# Fitting an Antibody to a Greasy Helical Patch with a Positive Rim

Some protein surfaces ask two things of a binder at once. Here, leucine and alanine side chains on neighboring helices form a patch that favors nonpolar partners, while arginines and a lysine around it carry positive charge that is costly to bury unanswered. The target is the bifunctional (p)ppGpp synthetase/hydrolase, an enzyme that makes and breaks down a bacterial alarm signal; the sequence shown may be only one of its domains. The binder is an antibody Fv, with heavy chain H: and light chain L:.

Target sequence: MSTLERAIVVATRAHEGQYDKGGAAYILHPLRVMMQVSTPEQRIVAVLHDVIEDTPLTLSDLAREGFTLKILAALLALSRRDGESYEDFVVRLGCDPLARTVKMADLADNSDLSRIACPGPADLARLARYRQASAYLQALA

Starting design: VH: EVKLVESGPELKKPGETVKISCKASGFIFTHNFMNWVKQAPGKGLKWMGWIEAGHGFTTYADDFKGRFAFSLETSASTAYLQINNLKNEDTATYFCARTHYTEDYMDYWGQGTTLTVSS VL: DIVMTQAPATLSVTPGDRVSLSCRASQSVDNYLYWYQQKSHESPRLLLKYVSTLVSGIPSRFSGSGSGSDFTLTINSVEPEDVGMYYCQNSYTAFATFGGGTKLEIK

Structure prediction before any mutation:
């Protein structure tokens, strides 16, 4: 079974050269989410949670790194499917306890307005959606 | 009730192709890994890999990279195992088995599909 | 790759015997170990999950023990219906690995 340290290396390499909307290295987002959760499994899932969606790495690549099926399933739960509405996505991931915990931390980090200089209507709509998702997931505990 | 029903026995010649199906019912198909397991006559269980039913990601054991392909028909809750360029050593019973996203084990198994490859 | 080694290869017993089947992993798999039973001409069925947790519907004469790399399946009082193959399997990674199996037969 692969380690948290290995997960950090994999995520850092996979996100290299990516930047957030504010121009910061994208890897800082998964690292902040990782620091918001407590167990080793949660931290591995948190640091890897955007790798499948935002990088060329596949689930099979992560399987070869030695992560367990439980970790891989949580990463898939955190990955929106083609044609899946955001609401259906949140309902689906809410069925996975690891994914649910990591998603709440992810939503909290994405809802931080201090990293958005001039929020527009699209930013505010996104924040409203995130607050609704967070409330839904909190009610599932 | 959870069920995995595999397609019937196959008799093939070397060089041909076979496609074995595994139809699932009684559970949410897209929340599972579908494993394939080979058992040659008189031999033990050999894990071939899995296909993830929600997104179609595949992982193959080293010995099954190449002639073996997993696929899905999600609307029919069905997983497939295709074996190309059949060899005599492919003679075996092939099982499908599910692993639910929240677990790490194969809790439900198909009845097995017997494949015989002979000239 | 994690190699799972089962012993003995064949175990011949009398009904009522207490028997133990060994499973050893080439490295620690923590508690990611499962036991399966396969009766003649049937598909495998799960007996024990996470070393020692008995699956619903499995008779209580089956029990599991061990940790790390050394595991044991115990049948407290063997019944004739227990004849078959027994496999251990680990899920320490996303790659499942089965042991070679132990055949349980009645003398």
């Amino acid at each position: 079974m692969s380690t948290l340290e290995r997960a950090i290396v994999v995520a850092t390499r996979a996100h290299e050269g990516q930047y957030d909307k504010g121009g910061a290295a994208y890897i800082l987002h998964p690292l902040r989410v990782m620091m918001q959760v407590s167990t080793p499994e949660q931290r591995i899932v948190a640091v890897l949670h955007d790798v499948i969606e935002d990088t060329p790495l596949t689930l099979s690549d992560l399987a070869r790194e030695g992560f367990t099926l439980k970790i891989l399933a949580a990463l898939l739960a955190l990955s929106r499917r083609d044609g899946e509405s955001y609401e259906d996505f949140v309902v689906r991931l809410g069925c996975d306890p690891l994914a649910r915990t990591v998603k709440m931390a992810d939503l909290a980090d994405n809802s931080d307005l201090s990293r958005i200089a001039c929020p527009g209507p699209a930013d505010l709509a996104r924040l409203a959606r995130y607050r609704q998702a967070s409330a839904y997931l909190q009610a599932l505990a | 009730e959870v069920k995995l029903v595999e397609s019937g026995p196959e008799l093939k010649k070397p060089g041909e192709t076979v496609k074995i199906s595994c139809k699932a019912s009684g559970f949410i198909f897209t929340h599972n890994f579908m494993n394939w397991v080979k058992q040659a006559p008189g031999k033990g269980l050999k894990w071939m890999g899995w296909i993830e039913a929600g997104h179609g990601f595949t992982t193959y054991a080293d010995d099954f990279k190449g002639r073996f392909a997993f696929s899905l028909e999600t609307s029919a809750s069905t997983a497939y195992l295709q074996i190309n360029n059949l060899k005599n050593e492919d003679t075996a019973t092939y099982f499908c088995a599910r692993t639910h996203y929240t677990e790490d084990y194969m809790d439900y198994w198909g009845q097995g599909t017997t494949l015989t490859v002979s000239s | 790759d994690i190699v799972m080694t089962q012993a003995p290869a064949t175990l011949s017993v009398t009904p009522g015997d207490r028997v133990s089947l060994s499973c050893r992993a080439s490295q620690s798999v923590d508690n990611y170990l499962y036991w399966y039973q396969q009766k003649s001409h049937e598909s495998p069925r799960l007996l024990l999950k996470y070393v020692s947790t008995l699956v619903s519907g499995i008779p209580s004469r089956f029990s599991g023990s061990g940790s790390g790399s050394d595991f044991t399946l115990t049948i407290n009082s063997v019944e004739p219906e227990d004849v078959g193959m027994y496999y251990c399997q680990n899920s320490y990674t996303a790659f499942a690995t089965f042991g070679g199996g132990t055949k349980l037969e009645i003398k």

Residues are numbered sequentially along each chain, and those without a prefix belong to the target. Structures and outcomes alike are a model's predictions, not laboratory measurements.

In the starting design, H:Phe33, H:Trp50 and H:Phe57 covered Leu59, Leu69, Leu72, Ala73 and Leu76. H:Asp104 faced Lys70, and the light chain reached Met1, Ala63, Arg64 and the loop from Gly66 to Thr68. This was the first working design; each candidate below was compared with the working design of its moment.

## H:Asp104Ser, L:Tyr92Trp and L:Phe95Gln

The first candidate changed three CDR3 residues. H:Asp104 made a salt bridge to Lys70 and a hydrogen bond to its backbone, L:Tyr92 lay against Met1, and L:Phe95 covered Ala63 and Arg64. Serine removed a charge, tryptophan enlarged an aromatic ring, and glutamine replaced an aromatic ring with a polar chain.

The candidate was much less likely to bind, by the model, and the working design stood. None of the new side chains could be placed reliably, so the contacts cannot apportion blame. Losing the negative charge opposite Lys70 may have contributed.

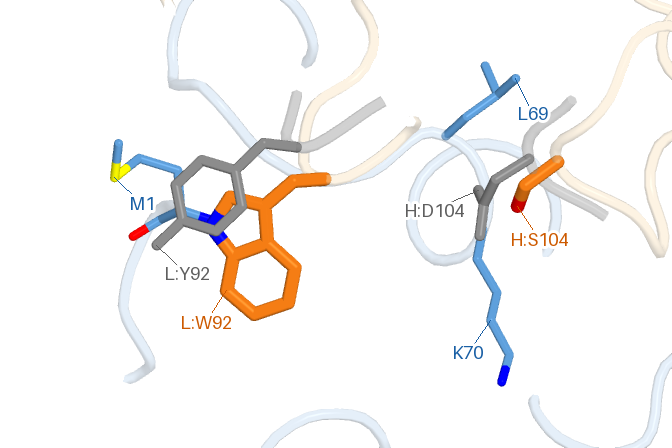
Close-up of H:Asp104Ser and L:Tyr92Trp, with the old side chains gray, the new ones orange and the target's Met1, Leu69 and Lys70 blue. Each close-up shows one of several predicted models, with close polar atoms joined by dashes; some don't hold up in repeat predictions, and the text doesn't count them.

## H:Gly54Glu, H:Thr58Tyr, H:Thr59Lys and H:Tyr101Ser

Three of these substitutions fell in CDR-H2. H:Gly54 made slight contact with Arg81, H:Thr58 gave a backbone hydrogen bond to Ser60, and H:Thr59 grazed Ser60 and Ala63. The fourth, in CDR-H3, replaced H:Tyr101, whose ring rested on Ala73.

Together they were predicted to destabilize the complex severely, and the working design was kept. The modelled interface was too uncertain to show what the new residues did. Serine is much smaller than tyrosine, so lost cover over Ala73 is one possible factor among four.

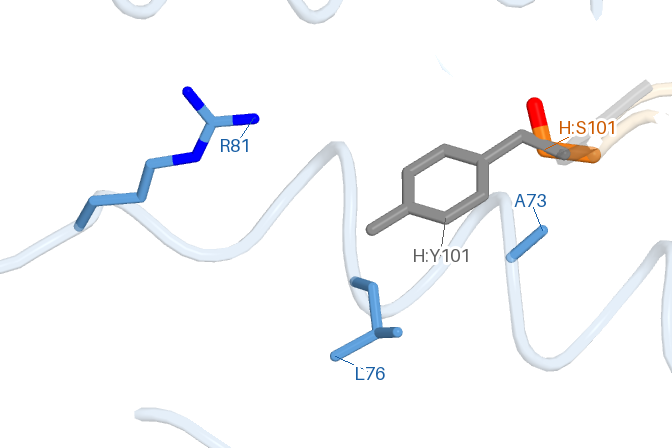
Close-up of H:Tyr101Ser near the target's Ala73, Leu76 and Arg81.

## H:His31Gly, H:Phe57Tyr and H:Asp104Glu

This candidate touched all three heavy-chain loops. H:His31 in CDR-H1 packed against Arg92, H:Phe57 in CDR-H2 covered Thr58, Leu59 and Leu76, and H:Asp104 paired with Lys70. Glycine removed a side chain, tyrosine added a hydroxyl to an aromatic ring, and glutamate lengthened an acid.

The set was predicted to be harmless, with no clear change, so the working design was not replaced. H:Gly31 held no lasting contact, but H:Tyr57 still covered Leu59 and Leu76, and H:Glu104 kept a hydrogen bond to the backbone of Lys70. H:His55 gained contact with Ser79, while the backbone bond from H:Thr58 disappeared. Preserving the aromatic ring and the acid probably limited the damage.

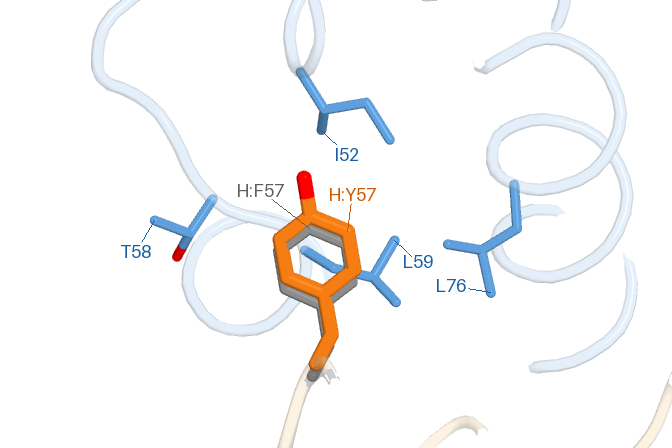
Close-up of H:Phe57Tyr near the target's Ile52, Thr58, Leu59 and Leu76.

## H:Gly54Pro, H:Tyr101Phe, L:Ser91Thr and L:Tyr92Gln

Here H:Gly54, beside Arg81, became proline, and H:Tyr101, resting on Ala73, lost only its hydroxyl. In CDR-L3, L:Ser91, which just reached Thr68, gained a methyl group, and L:Tyr92 exchanged its ring against Met1 for a polar amide.

The candidate underperformed badly in silico and was set aside. Its interface was not predicted clearly enough to compare contacts. Proline restricts a backbone more than glycine does, which may have disturbed CDR-H2, but the four changes cannot be separated.

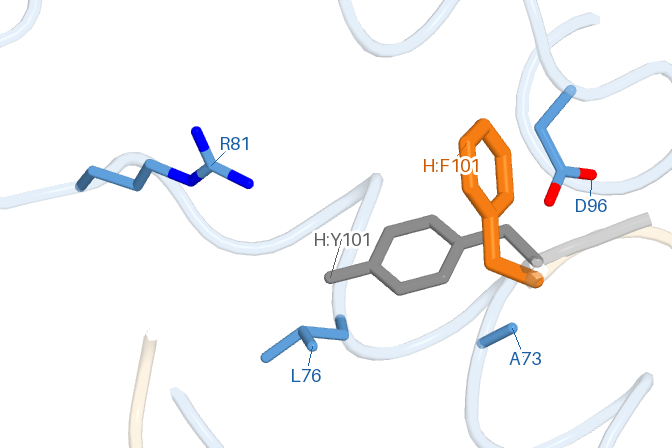
Close-up of H:Tyr101Phe near the target's Ala73, Leu76, Arg81 and Asp96.

## H:Asp104Val

This single substitution tested one position in isolation. H:Asp104, in CDR-H3, held Lys70 through a salt bridge and a hydrogen bond to its backbone; valine is similar in size but nonpolar and uncharged.

It was predicted to be harmful, and aspartate stayed. H:Val104 packed on Leu69 and Lys70, and new contacts appeared elsewhere, including a hydrogen bond from H:Thr30 to Arg81. These did not compensate in the prediction, probably because valine cannot answer the charge of Lys70.

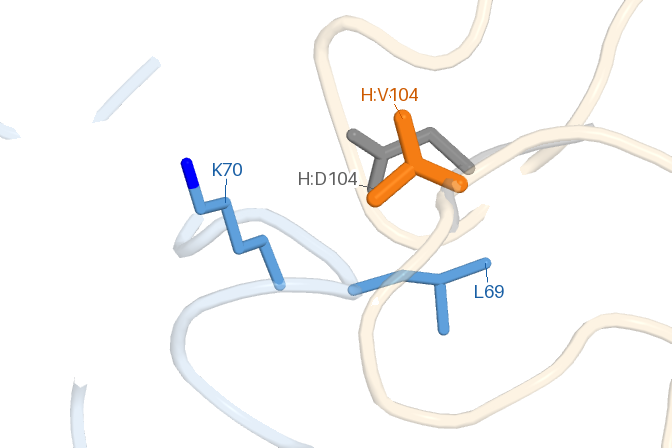
Close-up of H:Asp104Val near the target's Leu69 and Lys70.

## H:Asp104Thr, L:Tyr32Lys and L:Ser91Thr

The same acid facing Lys70 was now replaced by threonine, polar but uncharged. In CDR-L1, L:Tyr32 gave up its ring against Met1 for a lysine, and L:Ser91, at the edge of Thr68, again became threonine.

The combination was less likely to bind, by the model, and was not adopted. H:Thr104 touched Leu69 but no longer engaged Lys70, and neither new light-chain residue kept a stable contact. The backbone pairing between L:Ala94 and Phe67 was lost too. The missing acid is a plausible cause, though not an isolated one.

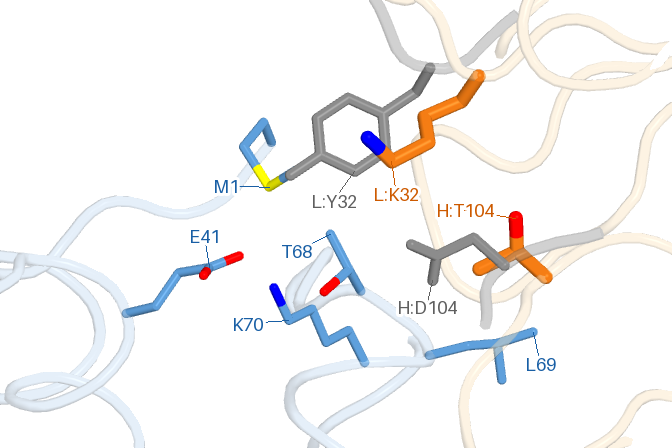
Close-up of H:Asp104Thr and L:Tyr32Lys near the target's Met1, Glu41, Thr68, Leu69 and Lys70.

## H:Thr30Asp, H:Glu52Val, H:Phe57Ile and L:Tyr92Asn

H:Thr30, in CDR-H1, made a backbone hydrogen bond to Arg81. In CDR-H2, H:Glu52 packed on Leu76 and H:Phe57 spanned Thr58, Leu59 and Leu76. L:Tyr92 sat against Met1. The substitutions introduced an acid, two branched nonpolar chains and a small amide.

This candidate was predicted to destabilize the complex, leaving the working design in place. H:Asp30 found no lasting partner, H:Val52 had only marginal contact, and H:Ile57 kept Leu59 alone. L:Asn92 still packed on Met1. Isoleucine's smaller, nonaromatic side chain probably covered less of the patch, although three other changes accompanied it.

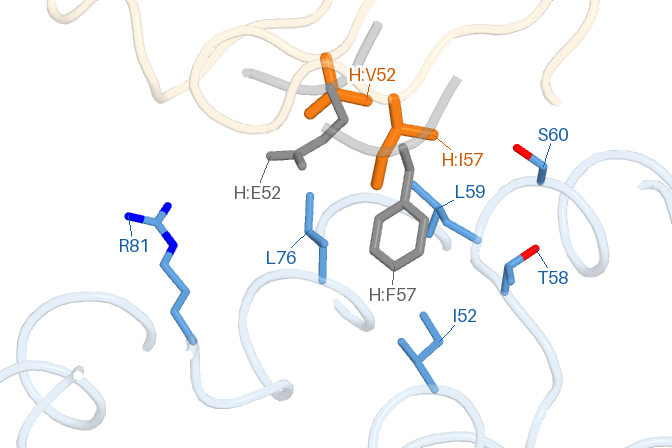
Close-up of H:Phe57Ile and H:Glu52Val near the target's Ile52, Thr58, Leu59, Ser60, Leu76 and Arg81.

## H:Tyr101Arg

Another single substitution placed a long, positively charged side chain at H:Tyr101, the CDR-H3 residue resting on Ala73.

The candidate underperformed in silico, so tyrosine remained. H:Arg101 still packed on Ala73 but brought its charge close to Arg92. Contacts from H:Thr30 to Arg81 and from H:His31 to Arg92 were lost. Repulsion between like charges is the likely reason.

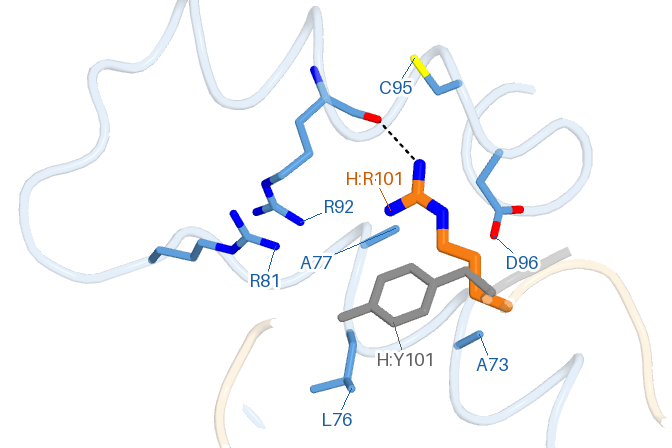
Close-up of H:Tyr101Arg near the target's Ala73, Leu76, Ala77, Arg81, Arg92, Cys95 and Asp96.

## H:Thr30Val, H:Phe57Trp and L:Phe95Trp

Valine replaced H:Thr30, whose backbone bonded to Arg81. Tryptophan replaced two phenylalanines: H:Phe57, over Thr58, Leu59 and Leu76, and L:Phe95, over Ala63 and Arg64.

The prediction was strongly unfavorable, and all three original residues stayed. The model offered no trustworthy position for the replacements. Tryptophan is bulkier than phenylalanine, so crowding is possible, but the contacts neither show it nor separate the changes.

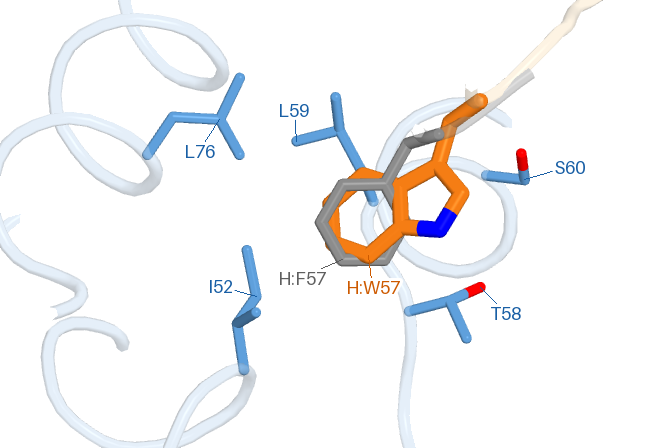
Close-up of H:Phe57Trp near the target's Ile52, Thr58, Leu59, Ser60 and Leu76.

## H:His55Phe

H:His55, in CDR-H2, packed on Leu76 and Arg81, where the greasy patch meets its charged rim. Phenylalanine substituted a nonpolar aromatic ring for a polar one.

This change was predicted to be helpful, and H:Phe55 entered the working design. It kept both earlier contacts and added Ser79. A more hydrophobic ring probably suits Leu76 better, and aromatic rings can also pack well against arginine.

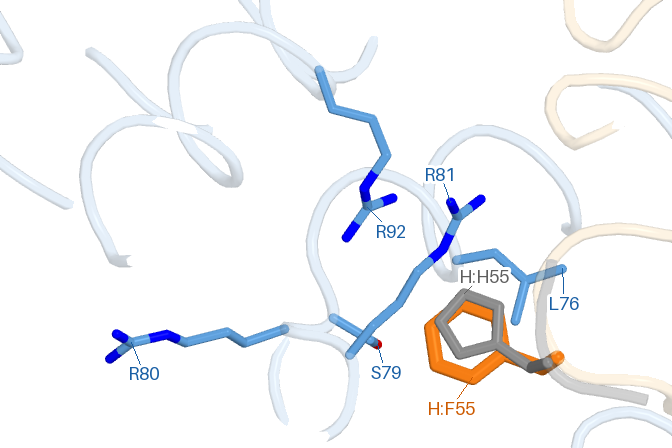
Close-up of H:His55Phe near the target's Leu76, Ser79, Arg80, Arg81 and Arg92.

## H:Phe33Tyr, H:Thr99Gly, L:Asp30Glu and L:Ser91Thr

With H:Phe55 in place, H:Phe33 in CDR-H1 packed on Leu69 and Ala73, and H:Thr99 in CDR-H3 packed on Leu69. L:Asp30 and L:Ser91 made only peripheral contact with Met1 and Thr68. The candidate added a hydroxyl at the first position, removed a side chain at the second, and lengthened the two light-chain residues.

It was much less likely to bind, by the model, and nothing was carried forward. The new contacts could not be resolved with confidence. Polarity added at H:33 and cover removed at H:99 could both weaken packing on Leu69, but neither effect was isolated.

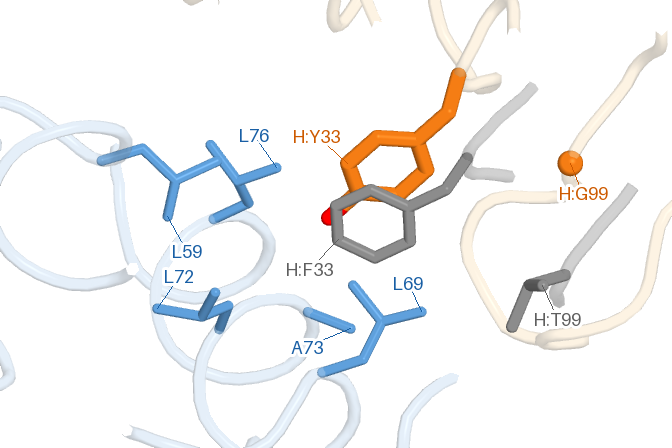
Close-up of H:Phe33Tyr and H:Thr99Gly near the target's Leu59, Leu69, Leu72, Ala73 and Leu76.

## H:Thr58Asn, H:Asp104Glu and L:Tyr92Glu

H:Thr58 contributed its backbone hydrogen bond to Ser60, while H:Asp104 now bonded to the backbone of Lys70. L:Tyr92 packed on Met1 and paired with it backbone to backbone. The substitutions brought in an amide, a longer acid and a new acid.

The result was predicted to be neutral, so the working design did not change. H:Asn58 preserved the backbone bond. H:Glu104 packed on Lys70, kept the bond to its backbone and added one to Thr68; L:Glu92 retained the Met1 contacts and gained a side-chain bond to that residue's backbone. The extra bonds brought no clear predicted gain, and the contacts do not explain why.

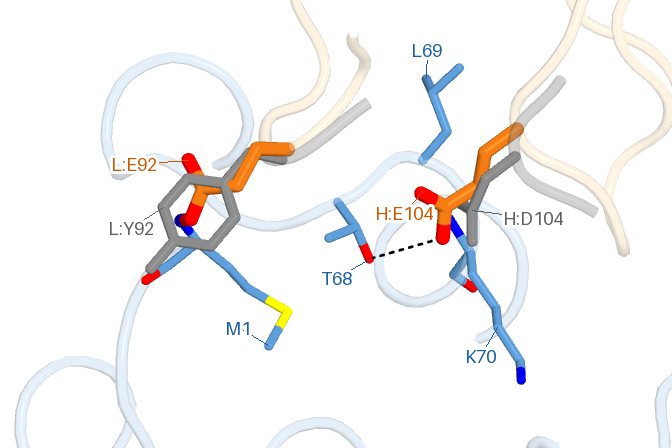
Close-up of H:Asp104Glu and L:Tyr92Glu near the target's Met1, Thr68, Leu69 and Lys70.

## H:His31Asn, H:Phe57Tyr and H:Asp104Glu

H:His31 packed on Arg92, H:Phe57 covered Thr58, Leu59 and Leu76, and H:Asp104 bonded to the backbone of Lys70. Asparagine put a smaller polar group at the first site; the other two substitutions kept an aromatic ring and an acid.

The candidate outperformed the working design in silico, and all three changes were carried forward alongside H:Phe55. H:Asn31 formed a hydrogen bond to Arg81, H:Tyr57 kept every contact of the phenylalanine, and H:Glu104 packed on Lys70. The new polar contact with Arg81 may have helped, but the gain belongs to the set.

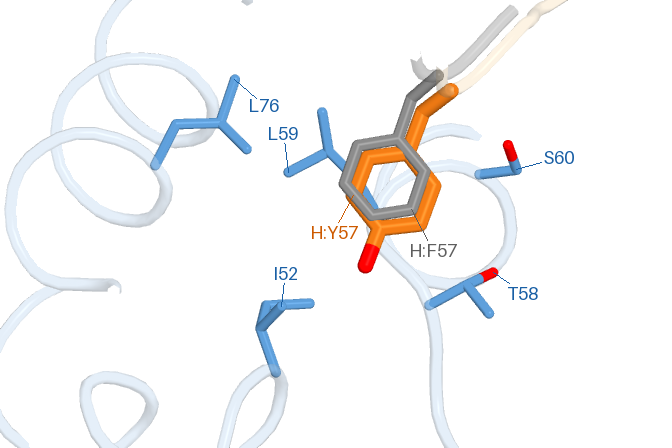
Close-up of H:Phe57Tyr near the target's Ile52, Thr58, Leu59, Ser60 and Leu76.

## H:Thr58Asn, H:Thr59Val, H:Tyr105Pro and L:Tyr92Glu

In CDR-H2, H:Thr58 bonded through its backbone to Ser60, and H:Thr59 lightly met Ser60 and Ala63. H:Tyr105, in CDR-H3, had no lasting target contact, and L:Tyr92 packed on Met1. Their replacements were an amide, a nonpolar branched chain, a rigid proline and an acid.

Together they were predicted to stabilize the complex further, and all four joined the working design. H:Asn58 kept the backbone bond, H:Val59 packed on Ser60, and L:Glu92 stayed on Met1. H:Pro105 still touched nothing steadily. These modest contact changes do not identify the source of the gain.

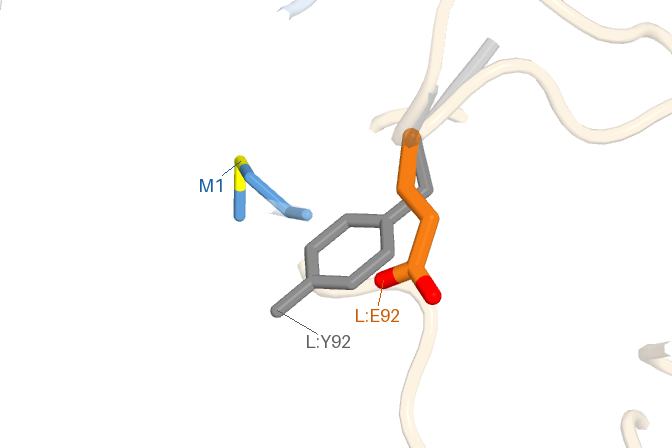
Close-up of L:Tyr92Glu near the target's Met1.

## The Resulting Design

That candidate was the overall best. It combined H:His31Asn, H:His55Phe, H:Phe57Tyr, H:Thr58Asn, H:Thr59Val, H:Asp104Glu, H:Tyr105Pro and L:Tyr92Glu, and was predicted to bind far better than the starting design. Whether it binds in reality is unknown.

Final design: VH: EVKLVESGPELKKPGETVKISCKASGFIFTNNFMNWVKQAPGKGLKWMGWIEAGFGYNVYADDFKGRFAFSLETSASTAYLQINNLKNEDTATYFCARTHYTEEPMDYWGQGTTLTVSS VL: DIVMTQAPATLSVTPGDRVSLSCRASQSVDNYLYWYQQKSHESPRLLLKYVSTLVSGIPSRFSGSGSGSDFTLTINSVEPEDVGMYYCQNSETAFATFGGGTKLEIK

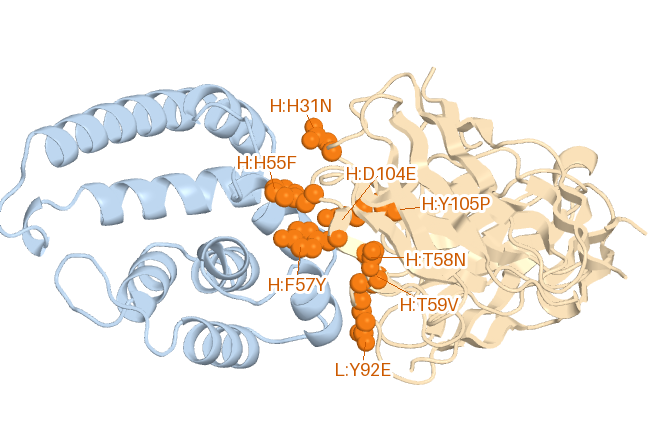
The whole final complex, with the target pale blue, the binder pale orange and the side chains that differ from the start shown as orange spheres.

## What This Target Wants from a Binder

The predictions favor a broad nonpolar surface over the helices. H:Phe33, H:Trp50, H:Phe55, H:Tyr57 and H:Tyr101 supply most of it in the final model, covering Ala63, Leu69, Leu72, Ala73 and Leu76. The clearest evidence is at H:55, where phenylalanine alone brought a gain. At H:57, tyrosine was compatible with neutral and improved candidates, whereas isoleucine and tryptophan appeared only in unsuccessful combinations.

Opposite Lys70, H:104 should carry an acid. Valine alone was predicted to be harmful, and serine and threonine occurred only in losing sets; glutamate was accepted each time it appeared without a predicted loss. Near Arg81 and Arg92, added positive charge is best avoided, as H:Tyr101Arg showed by itself. A small polar residue at H:31 may help by reaching Arg81.

The light chain supports the edge of the site through L:Tyr32 and L:Glu92 at Met1, L:Ala94 at Phe67, and L:Phe95 at Ala63 and Arg64. Glutamate at L:92 was tolerated in both combinations that included it, while replacements at L:95 appeared only in poor ones. Those light-chain lessons, like the benefits of H:Asn58, H:Val59 and H:Pro105, remain tentative because no candidate tested them alone.